# Reshaping a nanobody against a Methanoplanus glutaredoxin

The surface this nanobody covered, on a glutaredoxin from Methanoplanus, was a mixture of grease and negative charge. One loop presented a glutamate between hydrophobic side chains. Beside it, an aspartate-bearing stretch ran from the end of a strand into a short helix.

The target sequence: MGENLNIVVYTLEICPNCEILKTFIKANGFEYSELDLSDPVNMTELRLNNVFVREAPVLQVGDTFLTSSEIFKEGSVNADTVLPLIKGD

The starting nanobody: DVQLVESGGGLVQAGGSLRLSCAASGFTVSTSNMYWGRQAPGKGREWVSGILVIGDYIAYASSVKGRFTISRDNAKNTLYLQMNNLKPEDTALYYCVKKEFVYDSSYGPSTPIDYWGQGTQVTVSS

The predicted pose of the binder on its target:
Amino acid sequence: MGENLNIVVYTLEICPNCEILKTFIKANGFEYSELDLSDPVNMTELRLNNVFVREAPVLQVGDTFLTSSEIFKEGSVNADTVLPLIKGD
Amino acid sequence: DVQLVESGGGLVQAGGSLRLSCAASGFTVSTSNMYWGRQAPGKGREWVSGILVIGDYIAYASSVKGRFTISRDNAKNTLYLQMNNLKPEDTALYYCVKKEFVYDSSYGPSTPIDYWGQGTQVTVSS
Repeated sequence: MGENLNIVVYTLEICPNCEILKTFIKANGFEYSELDLSDPVNMTELRLNNVFVREAPVLQVGDTFLTSSEIFKEGSVNADTVLPLIKGD
Repeated sequence: DVQLVESGGGLVQAGGSLRLSCAASGFTVSTSNMYWGRQAPGKGREWVSGILVIGDYIAYASSVKGRFTISRDNAKNTLYLQMNNLKPEDTALYYCVKKEFVYDSSYGPSTPIDYWGQGTQVTVSS
């Protein structure tokens, strides 16, 4: 339930919202892996999954992807959207 | 070969301004992921600002946002950092950085490589 090993955060080197999301995931007791969004291989993978990215972060849990506009509301993590996803609900 | 030469540092009073330059050779600035980093005495390196190829993305660390402006001059192959309203905590050695990714010949993960210049010192007196 609380151990989802398939959580991936696509980040950039300088990304305040990336830090907010990573802090949120860790604070809720989950681990994640990071992929660098500036690496063309990772951007290509996202495009192959029909994810078209203009800003970081992107959150992937299993086969589900959330873009920054879906992750955040008014500068903070939209817990109603994100928390059920990382919990596996 | 990749070369990055920073200049424009110096001693400045708090509230003052400096413009840093990074003359690049061996690659094209306008098609590369470029950053400014800094290292204050006794502290680790931290990222300051970046200008990335993807989405024409420009980012700033929260501590400098609104005060620093990253830009580039493609004709001169040069990266800039305009620093306004400088504070004593901005005192650091400032580095120009190029990030690239190297792929093994196999279908393996990429390896990030950062090229750092030698840095230019900025000292902000109170």

We number residues sequentially along each chain, without an antibody scheme. At the outset, the binder's Y35, W47, L52, Y57, A59 and K99 gathered around the target's L12, E13 and I14. The binder's I54, F101, Y103 and S110 covered the stretch from target D36 to M43.

Every structure and binding outcome here was predicted by computer, and none was measured. Each mutant was built on the running best and compared with it, and substitutions always refer to the binder.

## 1. N33→L and I54→V

We begin with a pair. N33, in CDR1, only grazed the target's S38, while I54, in CDR2, rested against its L37 and M43. The mutant ranked far worse and had no reliable bound arrangement. Valine may have been too short for that hydrophobic patch, or leucine unwelcome near a serine, but the pair could not tell us which.

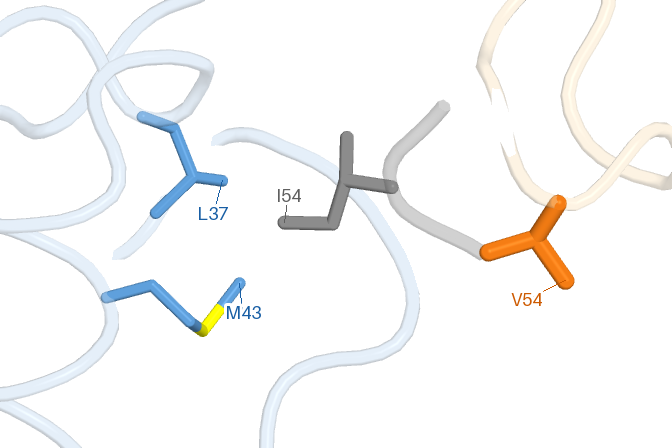
I54→V laid onto the earlier pose near target L37 and M43, with the old side chain gray, the new one orange and target residues blue. These views use one predicted model apiece and draw its polar contacts as dashes; the text follows the consensus of the predictions, so the two can differ.

## 2. N33→Y and F101→Q

Here N33 gave up its light touch on target S38 for a tyrosine, and glutamine replaced F101, a CDR3 ring lying across the target's D36, S38 and D39. This mutant was predicted to bind far worse, and its placement was uncertain. Losing the broad ring was one plausible cause, and crowding at position 33 another.

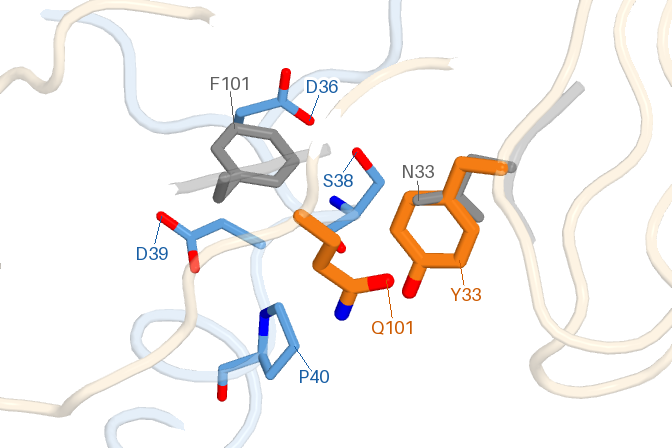
F101→Q and N33→Y on the earlier pose, with target D36, S38, D39 and P40.

## 3. F101→P

What about changing F101 alone? Proline took the place of the ring that covered target D36, S38 and D39. The substitution was expected to reduce affinity sharply, and no trustworthy complex emerged. Proline offers much less surface and also constrains the backbone, so both packing and CDR3 shape may have suffered.

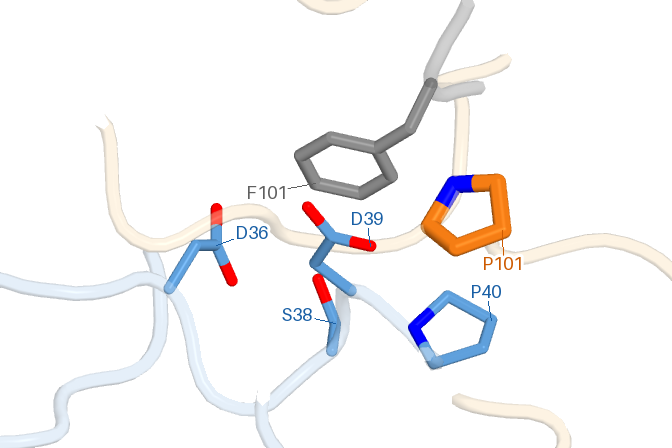
F101→P on the earlier pose, beside target D36, S38, D39 and P40.

## 4. Y35→E

Y35, in CDR1, leaned on the target's E13 and I14. With glutamate there, the nanobody was expected to be a much weaker binder, and it could not be positioned with confidence. The likely trouble was twofold: an aromatic surface disappeared, and a negative charge arrived next to the target's own glutamate.

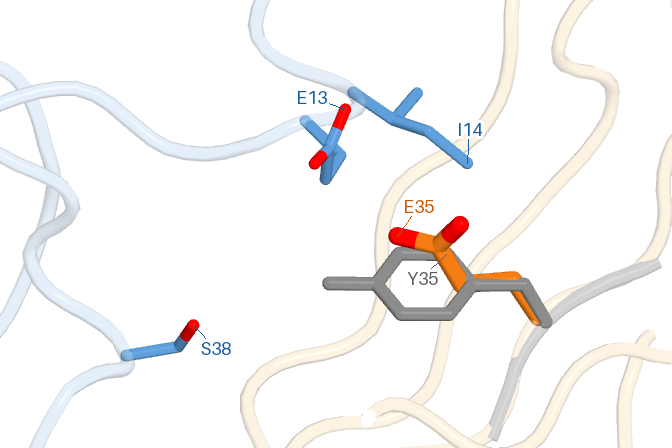
Y35→E on the earlier pose, near target E13, I14 and S38.

## 5. L52→F

L52, in CDR2, met the target's L12, leucine against leucine. The phenylalanine mutant ranked worse, again without a dependable pose. Both side chains are hydrophobic, so the rigid, larger ring may simply have fitted less well. The starting design remained the running best.

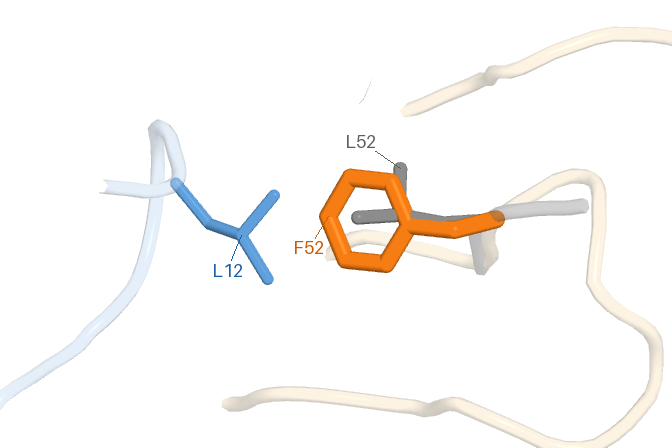
L52→F on the earlier pose, next to target L12.

## 6. G55→F

G55, also in CDR2, had no side chain and no lasting contact with the target. Putting phenylalanine there was expected to enhance affinity, and this mutant became the running best.

The new ring lay against the target's L37 and reached V53, R54 and E55 on another loop. It probably buried surface that glycine had left uncovered. Even arginine and glutamate can contribute to such packing, through the hydrocarbon stems beneath their charged tips.

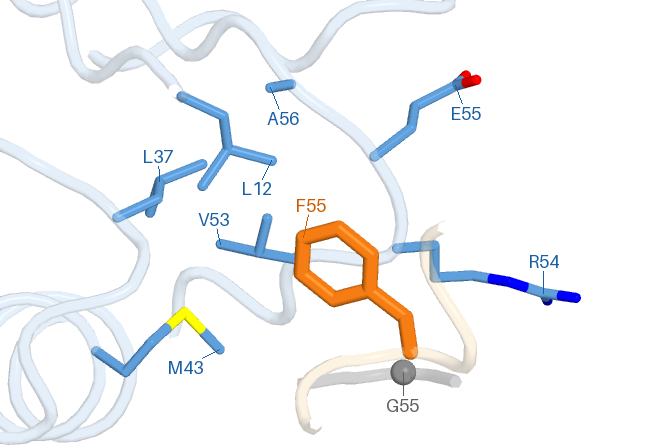
G55→F among target residues including L37, M43, V53, R54 and E55.

## 7. K99→Y

K99, in CDR3, lay along the target's E13 and formed a salt bridge with it. The tyrosine mutant was predicted to bind much worse, and no convincing complex was found. Tyrosine can donate a hydrogen bond but carries no positive charge, so this acidic site presumably lost its counterweight. K99 stayed.

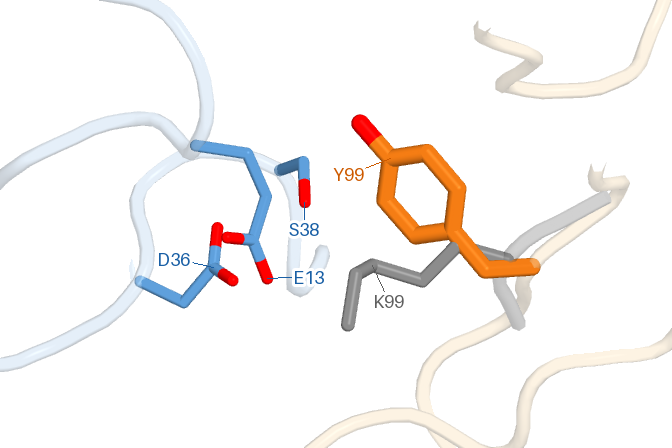
K99→Y on the earlier pose, with target E13, D36 and S38.

## 8. D114→Y

Further along CDR3, D114 made no consistent contact with the target. With tyrosine in its place, the design ranked better, and the substitution joined F55 in the running best.

Y114 pressed against the target's E13 and hydrogen-bonded to it. The neighbours adjusted too: the binder's Y35 gained a hydrogen bond to E13 while W47 lost its own, and K99 added a salt bridge to target D36 and a hydrogen bond to S38. Exchanging a negative charge for a hydrogen-bond donor probably suited this acidic surface on both counts.

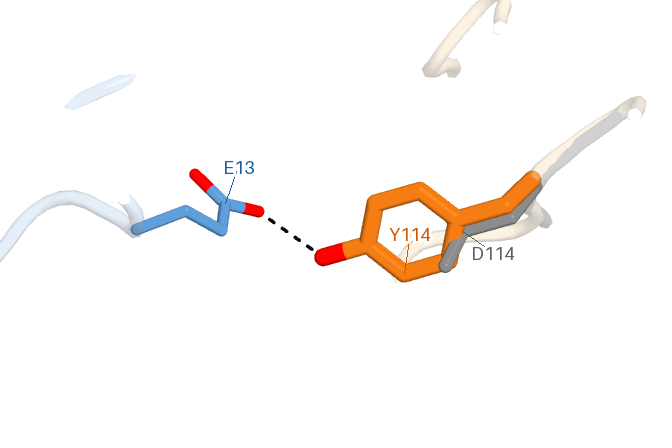
D114→Y beside target E13.

## 9. Y35→W and I54→L

By now Y35 hydrogen-bonded to the target's E13 as well as touching E13 and I14, and I54 sat against target L12, L37 and S38. Changing them to tryptophan and leucine gave a mutant expected to be a weaker binder.

W35 kept the packing but lost the hydrogen bond. L54 touched target S38 and M43, leaving L12 and L37 behind. Either loss could have mattered, and we kept neither substitution.

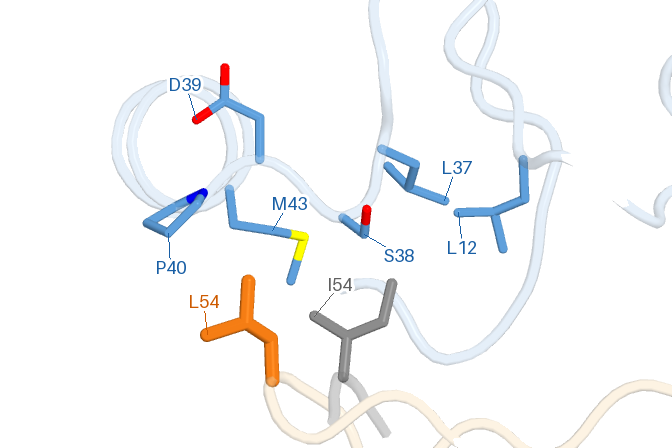
I54→L with target residues including L12, L37, S38 and M43.

## 10. T111→R

T111, in CDR3, had no persistent partner on the target. The arginine mutant ranked about the same, so the running best stood. R111 found no steady partner either, which suggests that a positive charge does little unless it is placed within reach of the acidic groups.

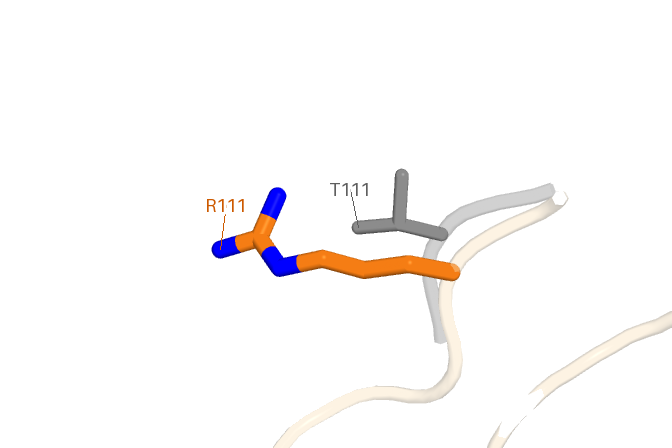
T111→R, with no target residue close enough to be drawn.

## 11. Y35→D and K99→L

Aspartate replaced Y35, which touched target I14 and hydrogen-bonded to E13. Leucine replaced K99, which formed salt bridges with target E13 and D36 and a hydrogen bond with S38. Together they were expected to reduce affinity greatly, and the binding geometry became unreliable.

Adding an acid while removing a base probably set the binder against the target's charge. We cannot divide the blame, though the single substitutions at these positions had pointed the same way.

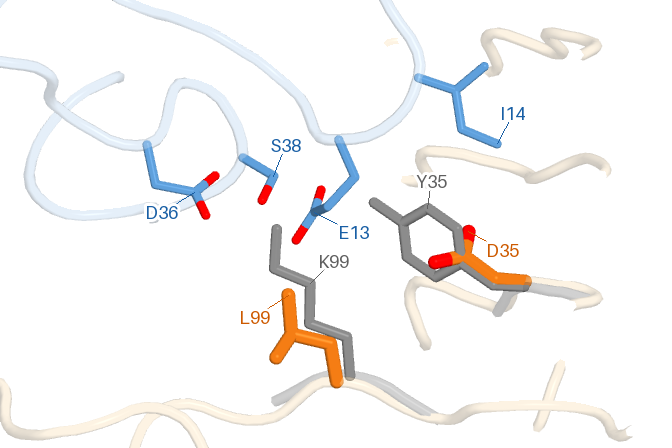
K99→L and Y35→D on the earlier pose, near target E13, I14, D36 and S38.

## 12. F101→A and S110→F

This mutant changed two CDR3 residues: F101, spread over target D36, S38 and D39, and S110, hydrogen-bonded to D39. It was predicted to bind worse and was set aside.

A101 merely brushed the target's P40, and F110 made no lasting contact. The ring added at 110 apparently did not replace the one removed at 101, and the serine's hydrogen bond was gone as well.

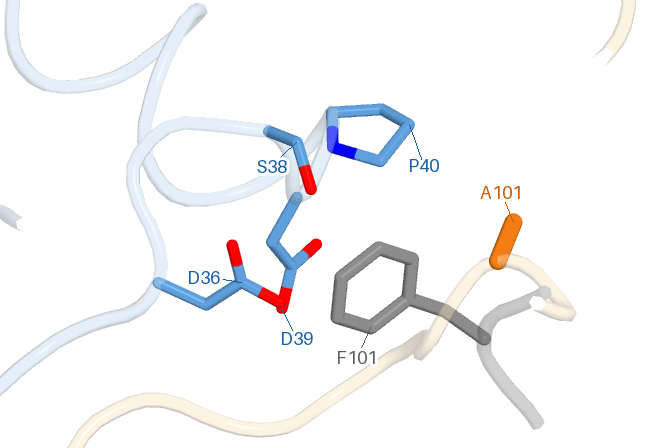
F101→A beside target D36, S38, D39 and P40.

## 13. Y57→F

Y57, in CDR2, rested on the target's L12 and hydrogen-bonded to the backbone of I14. Phenylalanine differs only in lacking the hydroxyl. The mutant ranked worse, so tyrosine stayed.

F57 still touched L12, but the backbone hydrogen bond vanished, and the binder's I54 slipped off L12. The hydroxyl seems to have helped anchor CDR2 against this target loop.

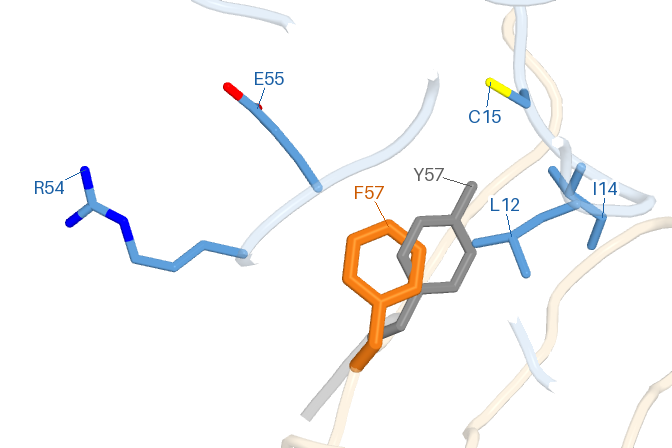
Y57→F near target residues including L12, I14 and C15.

## 14. L52→F and F55→Y

L52 touched the target's L12, while F55 now spanned target L37, M43, V53, R54 and E55. Making both side chains larger was expected to reduce affinity, and the running best was unchanged.

The binder's F52 still reached L12, but Y55 retained only target V53. Elsewhere, I54 left target S38, and Y57 lost its hydrogen bond to the I14 backbone while picking up contact with E55. The binder's N33 gained a hydrogen bond to the S38 backbone. CDR2 seemed to have shifted, but since L52→F had already ranked worse alone, we cannot pin this on the tyrosine.

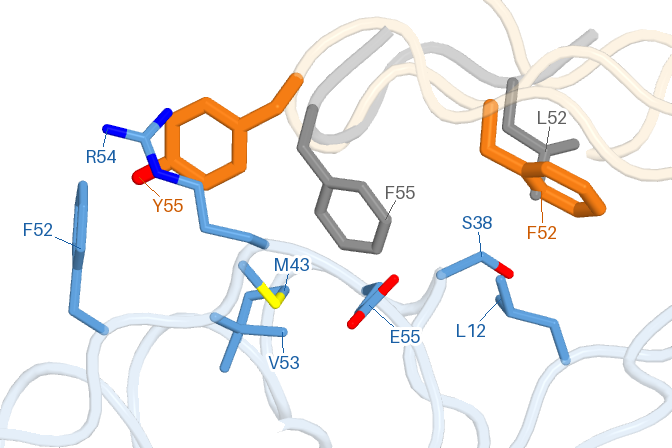
F55→Y and L52→F with target residues including L12, M43, V53, R54 and E55.

## 15. F55→G

This substitution restored the original glycine, removing the ring that touched target L37, M43 and V53 through E55. The result was expected to be a weaker binder, so F55 was retained.

G55 made no steady contact. The binder's I54 also let go of target L12 and L37, and Y57 touched E55 but lost its hydrogen bond to the I14 backbone. Beyond its own packing, the ring may have helped hold its neighbours in place.

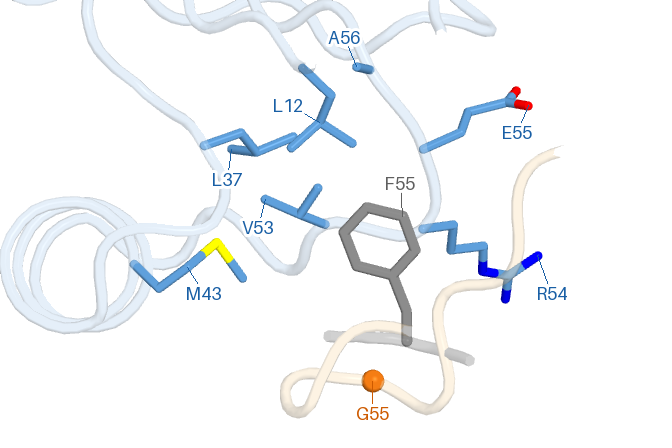
F55→G among target residues including L37, M43, V53, R54 and E55.

## 16. V53→P and P109→T

Neither the binder's V53, in CDR2, nor its P109, in CDR3, touched the target consistently. The mutant with proline at 53 and threonine at 109 was predicted to bind better and became the running best.

The new residues made no steady contact either. The binder's W47 regained its hydrogen bond to target E13, Y35 lost its own, and L52 and I54 came off target L12. These contacts do not explain the gain. Adding and removing prolines may have altered loop shape, but neither substitution was tested alone.

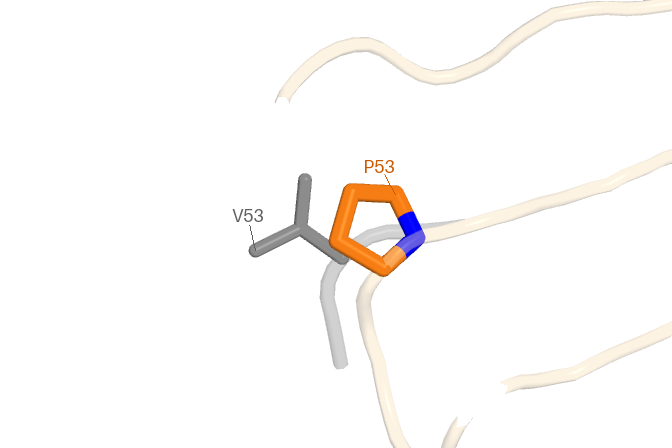
V53→P in the binder, with no target residue near enough to be shown.

## What this target wants from a binder

The best design overall carried V53→P, G55→F, P109→T and D114→Y. It ranked far better than the start, and its interface was predicted with confidence.

Its sequence: DVQLVESGGGLVQAGGSLRLSCAASGFTVSTSNMYWGRQAPGKGREWVSGILPIFDYIAYASSVKGRFTISRDNAKNTLYLQMNNLKPEDTALYYCVKKEFVYDSSYGTSTPIYYWGQGTQVTVSS

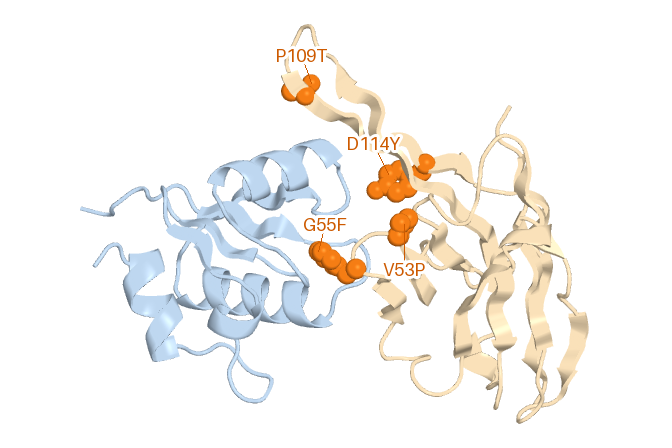
The whole final complex, with the target pale blue, the binder pale orange and the side chains that differ from the start as orange spheres.

Around the target's E13, the predictions favored positive charge and aromatic hydrogen-bond donors. The binder's K99 formed salt bridges with E13 and D36, W47 and Y114 donated hydrogen bonds to E13, and Y35 covered E13 and I14.

In CDR2, they favored well-fitted hydrophobic side chains: phenylalanine at 55 against target L37 and V53 through E55, and tyrosine at 57, with its ring on L12 and its hydroxyl toward the I14 backbone. The binder's I54 covered target L37 and M43, although it was never changed alone.

Over the target's D36 to D39, every mutant lacking the binder's F101 ranked worse, pointing to a need for a broad ring. Nearby, S110 supplied a small polar partner for target D39, and Y103 touched V41. The binder's P53 and T109 were supported only as a pair.

Finally, the predictions argued against an acid at binder position 35, a neutral residue at 99, a bulky ring at 52 and loss of the hydroxyl at 57. They favored added bulk where it reached uncovered target surface, and positive charge where it met an acidic partner.